# Mutating a nanobody against a NifU family protein

The starting design is a nanobody modelled against a helical surface of a NifU family protein from Spirochaetales, with all three CDR loops touching the target.

Target sequence: MADNIEKSVIDAINAIRPALQNDGGDIEFINYDAESKNAHVKLVGACAGCPMSQLTLTNGVQRYIRETVDPEITVINDNQI

Starting nanobody: QVQLVESGGGLVQAGGSLRLSCAASGFIHSLSFIYWYRQAPGKEREWVAAINRAFDLTEYADSVKGRFTISRDNAKNTVYLQMNSLKPEDTAVYYCYVDNGGEYWGQGTQVTVSA

In silico complex, binder last:
Amino acid sequence: MADNIEKSVIDAINAIRPALQNDGGDIEFINYDAESKNAHVKLVGACAGCPMSQLTLTNGVQRYIRETVDPEITVINDNQI
Amino acid sequence: QVQLVESGGGLVQAGGSLRLSCAASGFIHSLSFIYWYRQAPGKEREWVAAINRAFDLTEYADSVKGRFTISRDNAKNTVYLQMNSLKPEDTAVYYCYVDNGGEYWGQGTQVTVSA
Repeated sequence: MADNIEKSVIDAINAIRPALQNDGGDIEFINYDAESKNAHVKLVGACAGCPMSQLTLTNGVQRYIRETVDPEITVINDNQI
Repeated sequence: QVQLVESGGGLVQAGGSLRLSCAASGFIHSLSFIYWYRQAPGKEREWVAAINRAFDLTEYADSVKGRFTISRDNAKNTVYLQMNSLKPEDTAVYYCYVDNGGEYWGQGTQVTVSA
């Protein structure tokens, strides 16, 4: 059961990548922690170099994953650790 | 810089329909959401609907679900709000809004629904 959620998170992130690549950036899946429901990602390229846009993009990734996978998942942008 | 211009407001009788447009200029991130808000006289501005720029992800306030539809035409850089089965309580100034690393608001368009 838990591994189906992680796969779905990875699939959702892969579905997002073309849109981010068209913007000049990209996204990398790092880790999904099933206990906390935290999905860790890194924004890369042009997305990583704009702090204001990082918050907007992180929220967008979270809303996409909450709609397509699980409404309780929180996305953590590891660029900001 | 993002600029937003709303249009399509007007006076309509209860039960009628209107379509609002929000024309955007400038770069909007693929994962940004574009929103409609409204503000009735004497009330706080309230969220109405949202759509993602790149994906068909839509959200609606409970008060408009089933009556309002948000959509987009990316070729025209425009977001629409189709408002059906209008009620007098839908009377408000309707605003387009985007969070694109900063907050951008349109000037608003008046919708008046008469009994």

Residues are numbered sequentially along each chain, not by an antibody scheme. CDR1 sets Leu31 among hydrophobic target residues, with Phe27 and Ser30 against target Asp23. CDR2 lies over target Arg63 and Tyr64, and CDR3 hydrogen-bonds to target Thr56 through Asp99 and Gly101. All structures and binding effects here are computed predictions, not experimental findings.

Each mutant is built on and compared with the parent sequence, meaning the best design so far. Mutations are always in the nanobody.

1. What happens with Phe55Ile, which replaces a CDR2 ring resting against target Ile16, Ala19 and Tyr64? Prediction: the modelled interaction gets weaker. Isoleucine keeps only the contact with target Tyr64, probably because it cannot span the patch as the flat ring does.

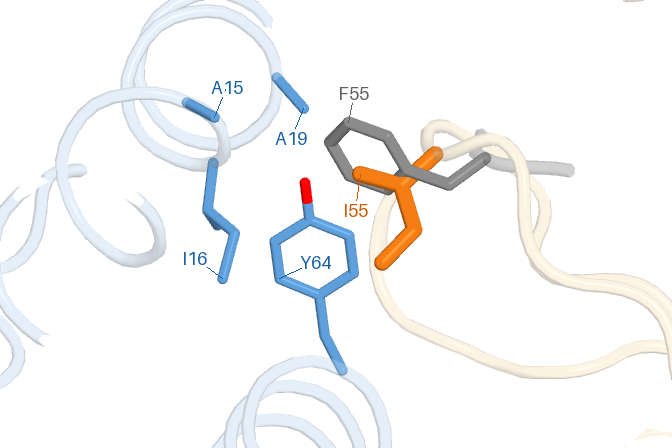
Phe55Ile, with the old side chain in gray, the new one in orange, and target Ile16, Ala19 and Tyr64 in blue. Only one of the repeated predictions is pictured each time, with dashes for its possible hydrogen bonds; only those that persist from model to model count as bonds in the text.

2. In the nanobody, CDR1 Phe33 lies against target Arg63, and CDR2 Leu57 against target Tyr64 and Glu67. What does Phe33Gln/Leu57Tyr do? Prediction: computed affinity is lower. Glutamine still touches Arg63, but the new tyrosine meets only Glu67. Nanobody Glu59 also loses its salt bridge to Arg63, and nanobody Phe55 leaves target Ala19. Either mutation could be responsible.

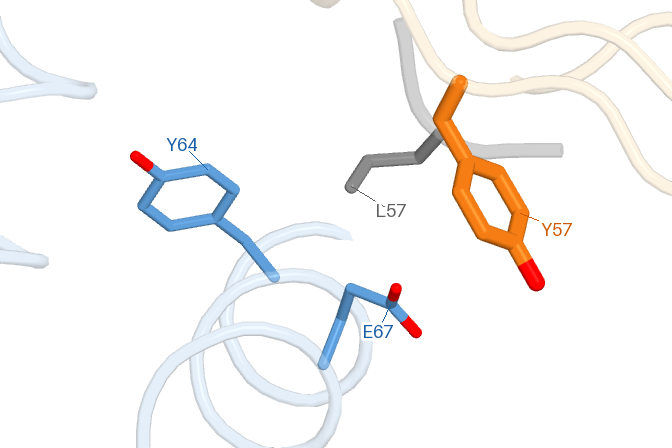
Leu57Tyr beside target Tyr64 and Glu67.

3. Nanobody Leu31 nestles among target Ile16, Leu20, Gly60 and Val61. How does Leu31Phe fare? Prediction: the modelled interaction gets much weaker. No reliable bound arrangement emerges, so the new contacts are unknown. A rigid ring may be too bulky for this hollow.

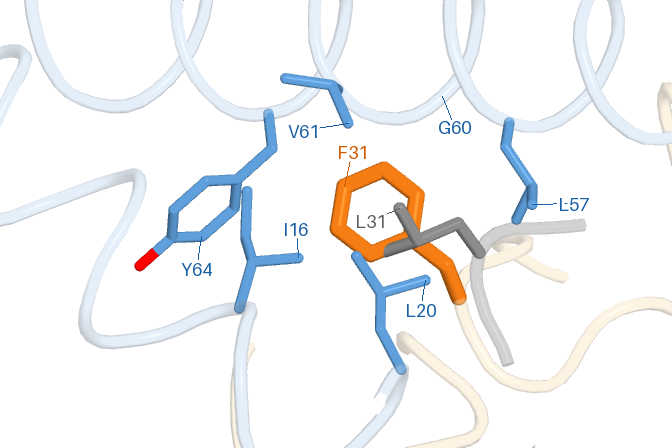
Leu31Phe among target Ile16, Leu20, Gly60 and Val61.

4. What about Leu31Phe/Gly102Asn, which also changes a CDR3 glycine that grazes target Met52? Prediction: this mutant is expected to destabilize the complex greatly. Its placement is again uncertain. Leu31Phe alone does much the same, so we learn little about the asparagine.

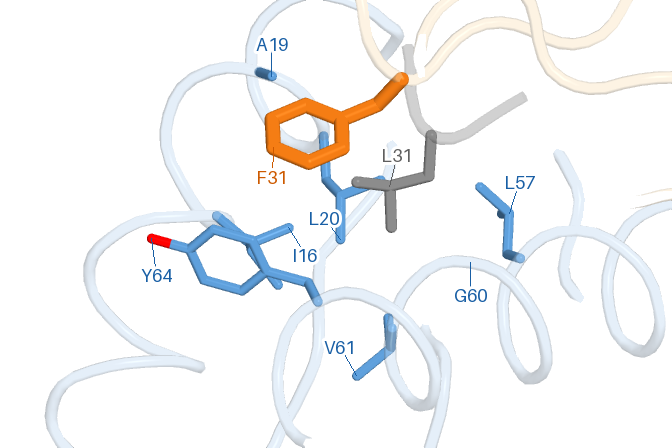
Leu31Phe in the double mutant, with target Ile16, Leu20, Gly60 and Val61.

5. His29 in CDR1 hydrogen-bonds to target Ser53 and leans on target Ser53 and Leu57. What follows from His29Ser? Prediction: computed affinity is far lower, and the nanobody cannot be placed with confidence. Serine can form hydrogen bonds but is probably too small to cover the surface under the ring.

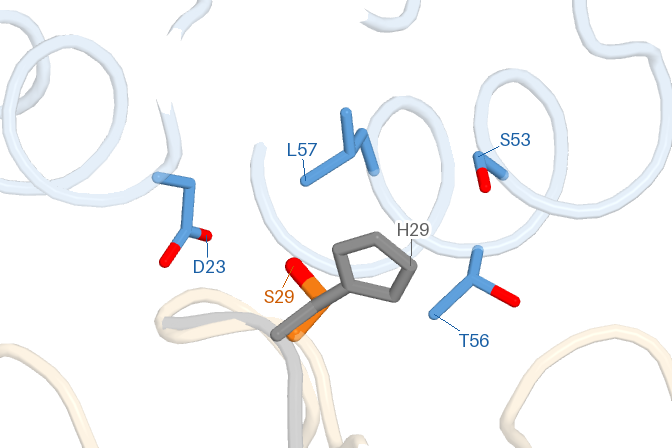
His29Ser near target Asp23, Ser53, Thr56 and Leu57.

6. Tyr35 in CDR1 hydrogen-bonds to target Arg63, while Ala54 in CDR2 just brushes target Ala19. Does Tyr35Trp/Ala54Val help or hurt? Prediction: the modelled interaction weakens. Tryptophan touches Arg63 without the hydrogen bond, valine stays peripheral, and nanobody His29 no longer packs against target Ser53. Losing the tyrosine hydroxyl may contribute, though this pair does not isolate it.

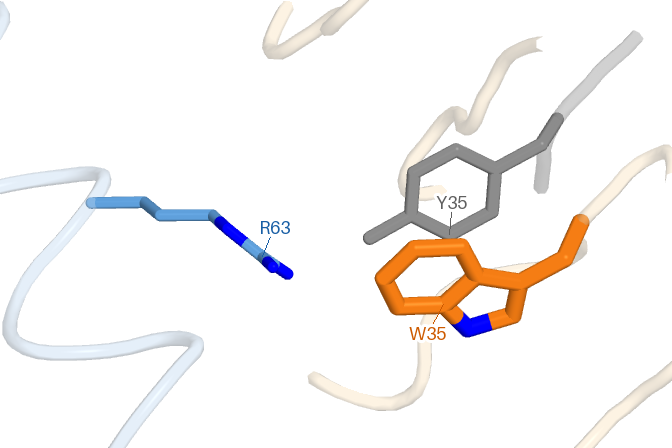
Tyr35Trp beside target Arg63.

7. What if Phe33Glu/Phe55Tyr replaces both the ring on target Arg63 and the ring on target Ile16, Ala19 and Tyr64? Prediction: expected affinity is lower. Glutamate forms a salt bridge with Arg63. The new tyrosine hydrogen-bonds to the target backbone at Gly60 and Tyr64 but packs only against Tyr64. Nanobody Leu31 trades target Ile16 and Val61 for target Leu57, and nanobody Tyr35 loses its bond to Arg63. The polar gains apparently do not repay these losses.

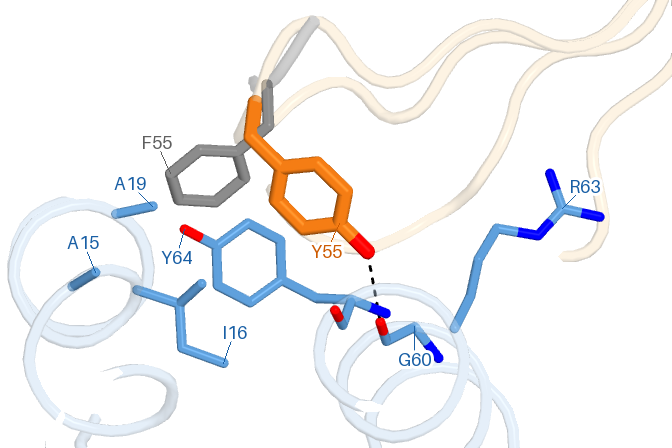
Phe55Tyr with target Ile16, Ala19, Gly60 and Tyr64.

8. Ser30 in CDR1 hydrogen-bonds to target Asp23 and the backbone of target Ala19, while Ala50 in CDR2 hardly reaches target Arg63. What does Ser30Asn/Ala50Asp do? Prediction: the modelled interaction gets stronger, and this mutant becomes the parent sequence. Asparagine keeps the hydrogen bonds and adds packing against Asp23, and the new aspartate forms a salt bridge with Arg63, although nanobody Leu31 slips off target Val61. Closer packing and charge pairing may both contribute.

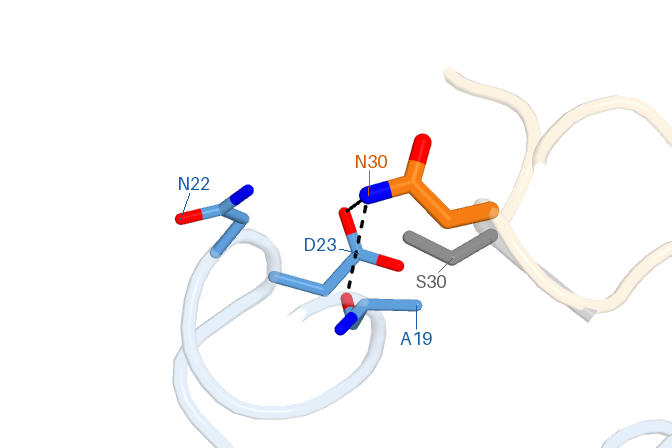
Ser30Asn beside target Ala19, Asn22 and Asp23.

9. Glu59 in CDR2 also forms a salt bridge with target Arg63. What is the effect of Glu59Gly? Prediction: computed affinity is lower than for the new parent sequence. Glycine scarcely contacts the arginine, suggesting that nanobody Asp50 does not make the glutamate's charge redundant.

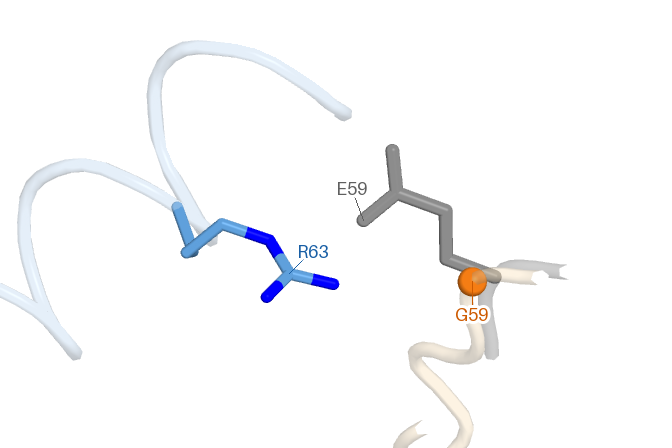
Glu59Gly beside target Arg63.

10. How about Tyr35Phe, which removes only the hydroxyl that bonds to target Arg63? Prediction: the mutation is expected to destabilize the complex. The remaining ring makes only glancing contact with the arginine, so the hydroxyl appears useful in this parent sequence.

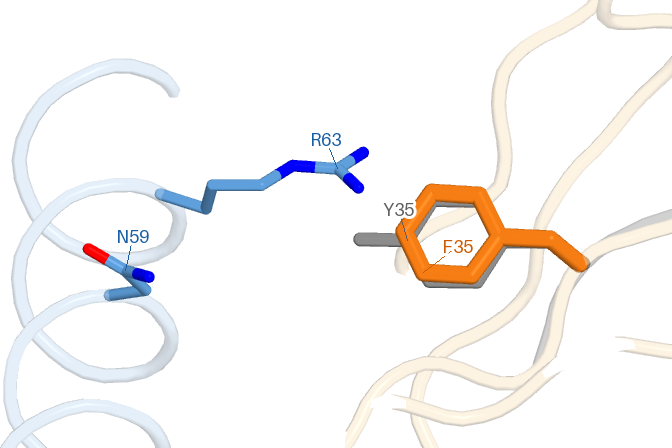
Tyr35Phe near target Asn59 and Arg63.

11. Nanobody His29 bonds to target Ser53 and rests on target Ser53 and Leu57. Which way does His29Phe go? Prediction: computed affinity is higher, and the mutation joins Ser30Asn/Ala50Asp in the parent sequence. Phenylalanine gives up the hydrogen bond but keeps the packing and extends it to target Asp23. Nanobody Asp99 also gains packing against target Thr56. Taken with His29Ser, this suggests that covering the surface matters more here than hydrogen bonding.

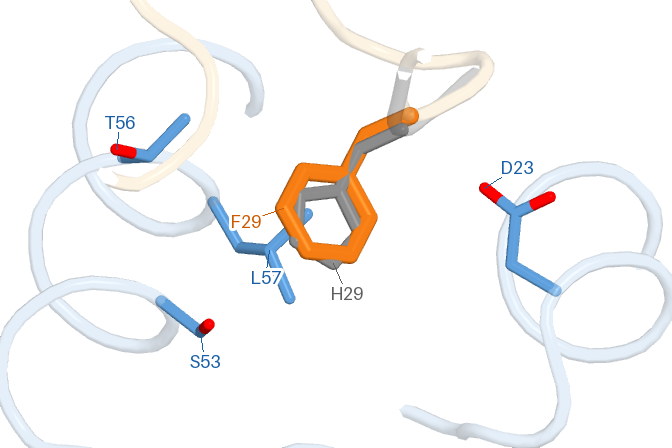
His29Phe with target Asp23, Ser53, Thr56 and Leu57.

12. What happens when Asp50Trp swaps the aspartate paired with target Arg63 for a large aromatic? Prediction: the modelled interaction gets much weaker, with no dependable binding geometry. Tryptophan cannot form the salt bridge, and its bulk may crowd the residues around the arginine.

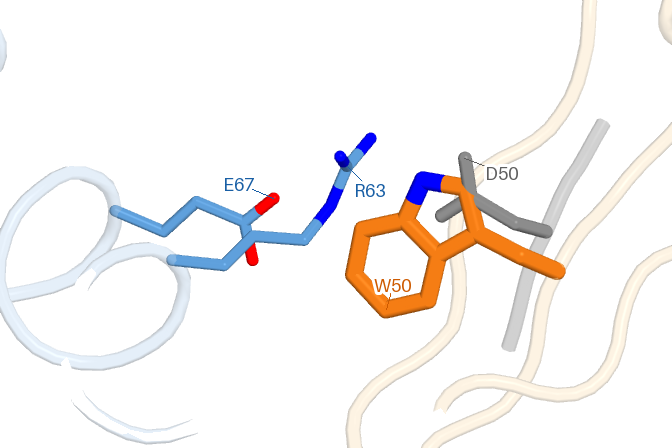
Asp50Trp near target Arg63 and Glu67.

13. Nanobody Leu57 now rests on target Tyr64, and Asn100 in CDR3 skims target Thr56. What do we get from Leu57His/Asn100Gln? Prediction: expected affinity is far lower. The bound position is too uncertain for contacts to explain why. A more polar side chain may suit Tyr64 poorly, but the two effects are not separated.

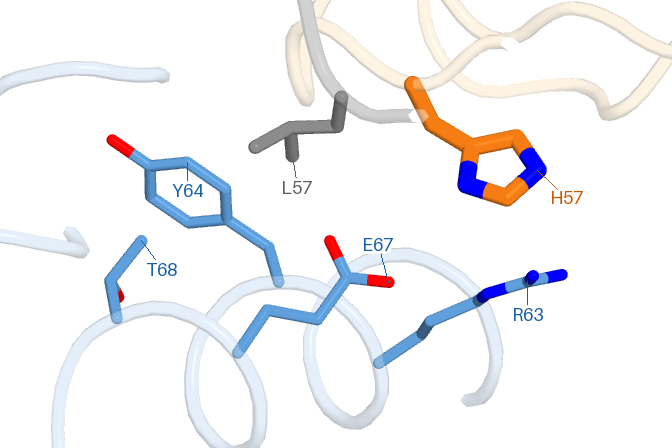
Leu57His near target Arg63, Tyr64, Glu67 and Thr68.

14. What about Leu31Asp, where the leucine touches target Ile16, Leu20 and Gly60? Prediction: it is expected to destabilize the complex severely. No trustworthy placement is found. Burying a carboxylate among nonpolar groups probably strips away its water without supplying a partner.

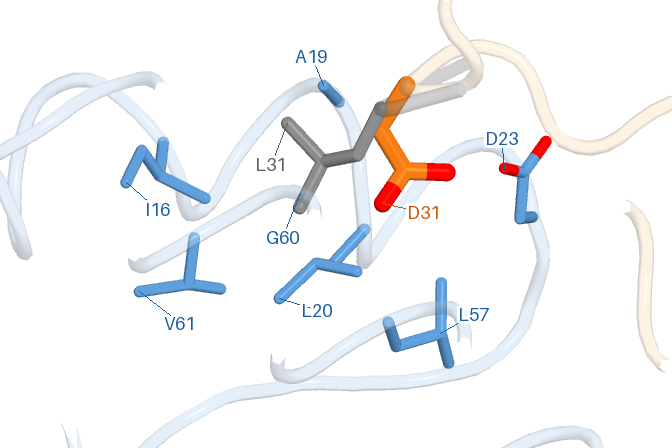
Leu31Asp laid onto the pose of the parent sequence, with target Ile16, Leu20, Gly60 and Val61.

15. Nanobody Asn30 bonds to target Ala19 and Asp23, and nanobody Leu57 touches target Tyr64. How does Asn30Arg/Leu57Phe compare? Prediction: computed affinity is much lower. Arginine forms a salt bridge with Asp23 and reaches target Asn22, but loses the bond to the Ala19 backbone. Phenylalanine spreads over target Tyr64, Glu67 and Thr68, while nanobody Asp99 loses packing against target Thr56. These contacts do not readily explain so large a drop.

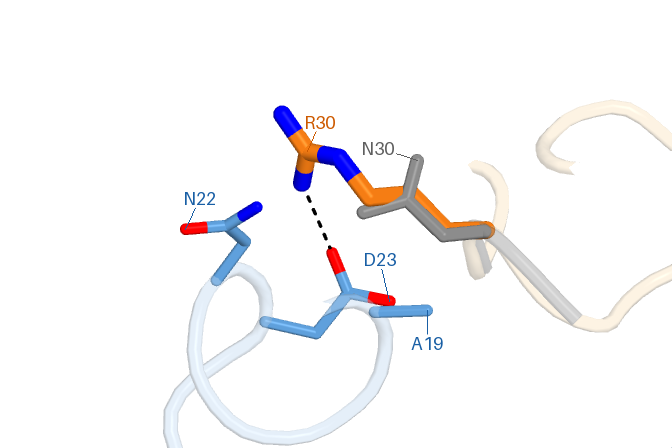
Asn30Arg beside target Ala19, Asn22 and Asp23.

16. Asn30Ser/Asn100Gln restores serine beside target Ala19 and Asp23, and lengthens the residue skimming target Thr56. What results? Prediction: the modelled interaction gets weaker. Serine keeps the hydrogen bonds but not the Asp23 packing, and glutamine stays marginal. Nanobody Leu31 regains target Val61, but nanobody Asp99 loses its bond and packing with Thr56. The cost could arise at either site.

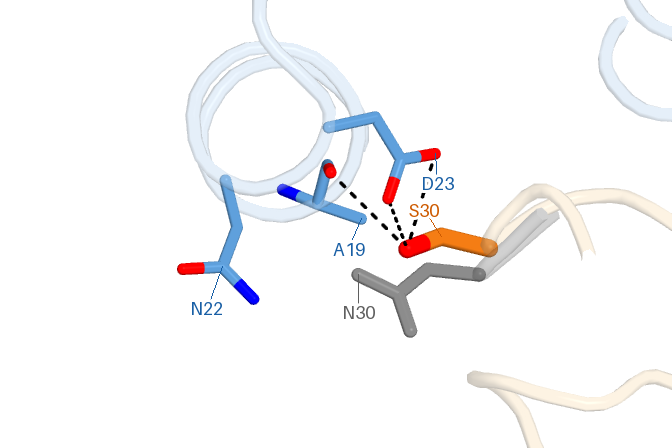
Asn30Ser beside target Ala19, Asn22 and Asp23.

17. What if Phe33Asn puts a small amide in place of the ring lying on target Arg63? Prediction: expected affinity is lower. Asparagine touches and hydrogen-bonds to Arg63, as does nanobody Leu57, bonding through its backbone. However, nanobody Glu59 loses its salt bridge. The ring may help hold the arginine where its other partners can reach it.

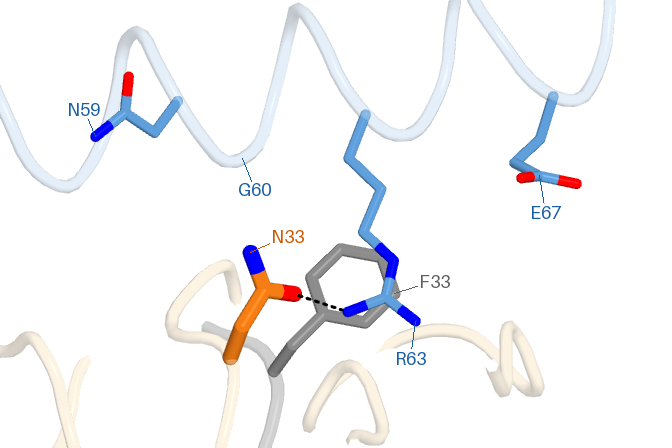
Phe33Asn with target Asn59, Gly60, Arg63 and Glu67.

18. Nanobody Tyr35 now only brushes target Asn59 and Arg63, while the backbone of CDR3 Gly101 bonds to target Thr56. What does Tyr35Thr/Gly101Arg do? Prediction: the pair is expected to destabilize the complex greatly. Threonine makes no consistent contact. Arginine reaches target Cys50, Met52 and Ser53, but the backbone bond disappears, as does the packing of nanobody Asp99 against Thr56. Glycine may allow a loop shape that arginine disfavors, though either mutation could carry the cost.

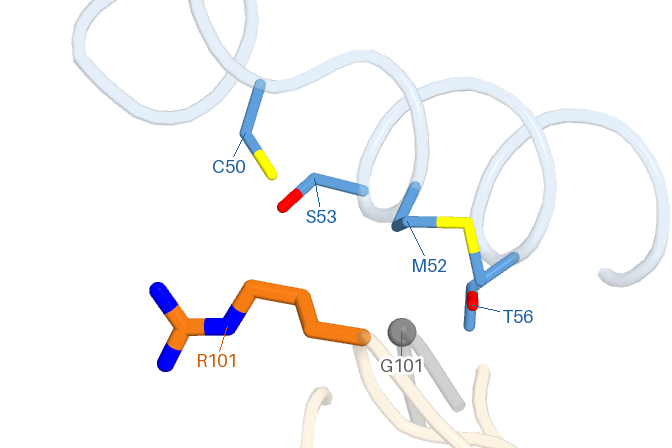
Gly101Arg near target Cys50, Met52, Ser53 and Thr56.

The best design overall is His29Phe/Ser30Asn/Ala50Asp. Its predicted affinity is far higher than that of the starting design, and its interface is modelled with moderate confidence.

Final sequence: QVQLVESGGGLVQAGGSLRLSCAASGFIFNLSFIYWYRQAPGKEREWVADINRAFDLTEYADSVKGRFTISRDNAKNTVYLQMNSLKPEDTAVYYCYVDNGGEYWGQGTQVTVSA

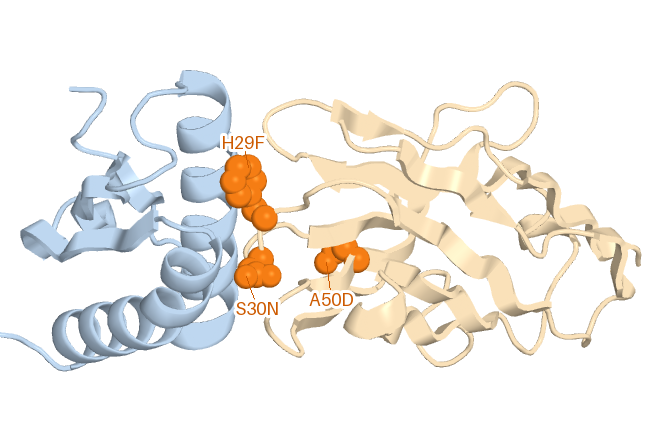
The final complex, with the target in pale blue, the nanobody in pale orange, and the His29Phe/Ser30Asn/Ala50Asp side chains as orange spheres.

So what does this target want from a binder? In CDR1, the predictions favor an aromatic ring at position 29 over target Asp23, Ser53 and Leu57, and leucine at 31 among target Ile16, Leu20 and Gly60. Between them they favor a compact hydrogen-bonding residue at 30, facing target Ala19 and Asp23, though the benefit of asparagine there is never isolated.

Around target Arg63, they favor acidic side chains at nanobody positions 50 and 59, with phenylalanine at 33 and tyrosine at 35, although that tyrosine's contact is marginal in the final model. The nanobody's hydrophobic Phe55 and Leu57 cover target Tyr64, while its Asp99 and the Gly101 backbone hold target Thr56.

The predictions disfavor a ring or a negative charge at nanobody position 31, serine at 29, tryptophan at 50, polar replacements at 33, isoleucine at 55, and loss of the acid at 59. They also tend to disfavor mutants that gain new contacts by disturbing existing ones at target Arg63 or Thr56.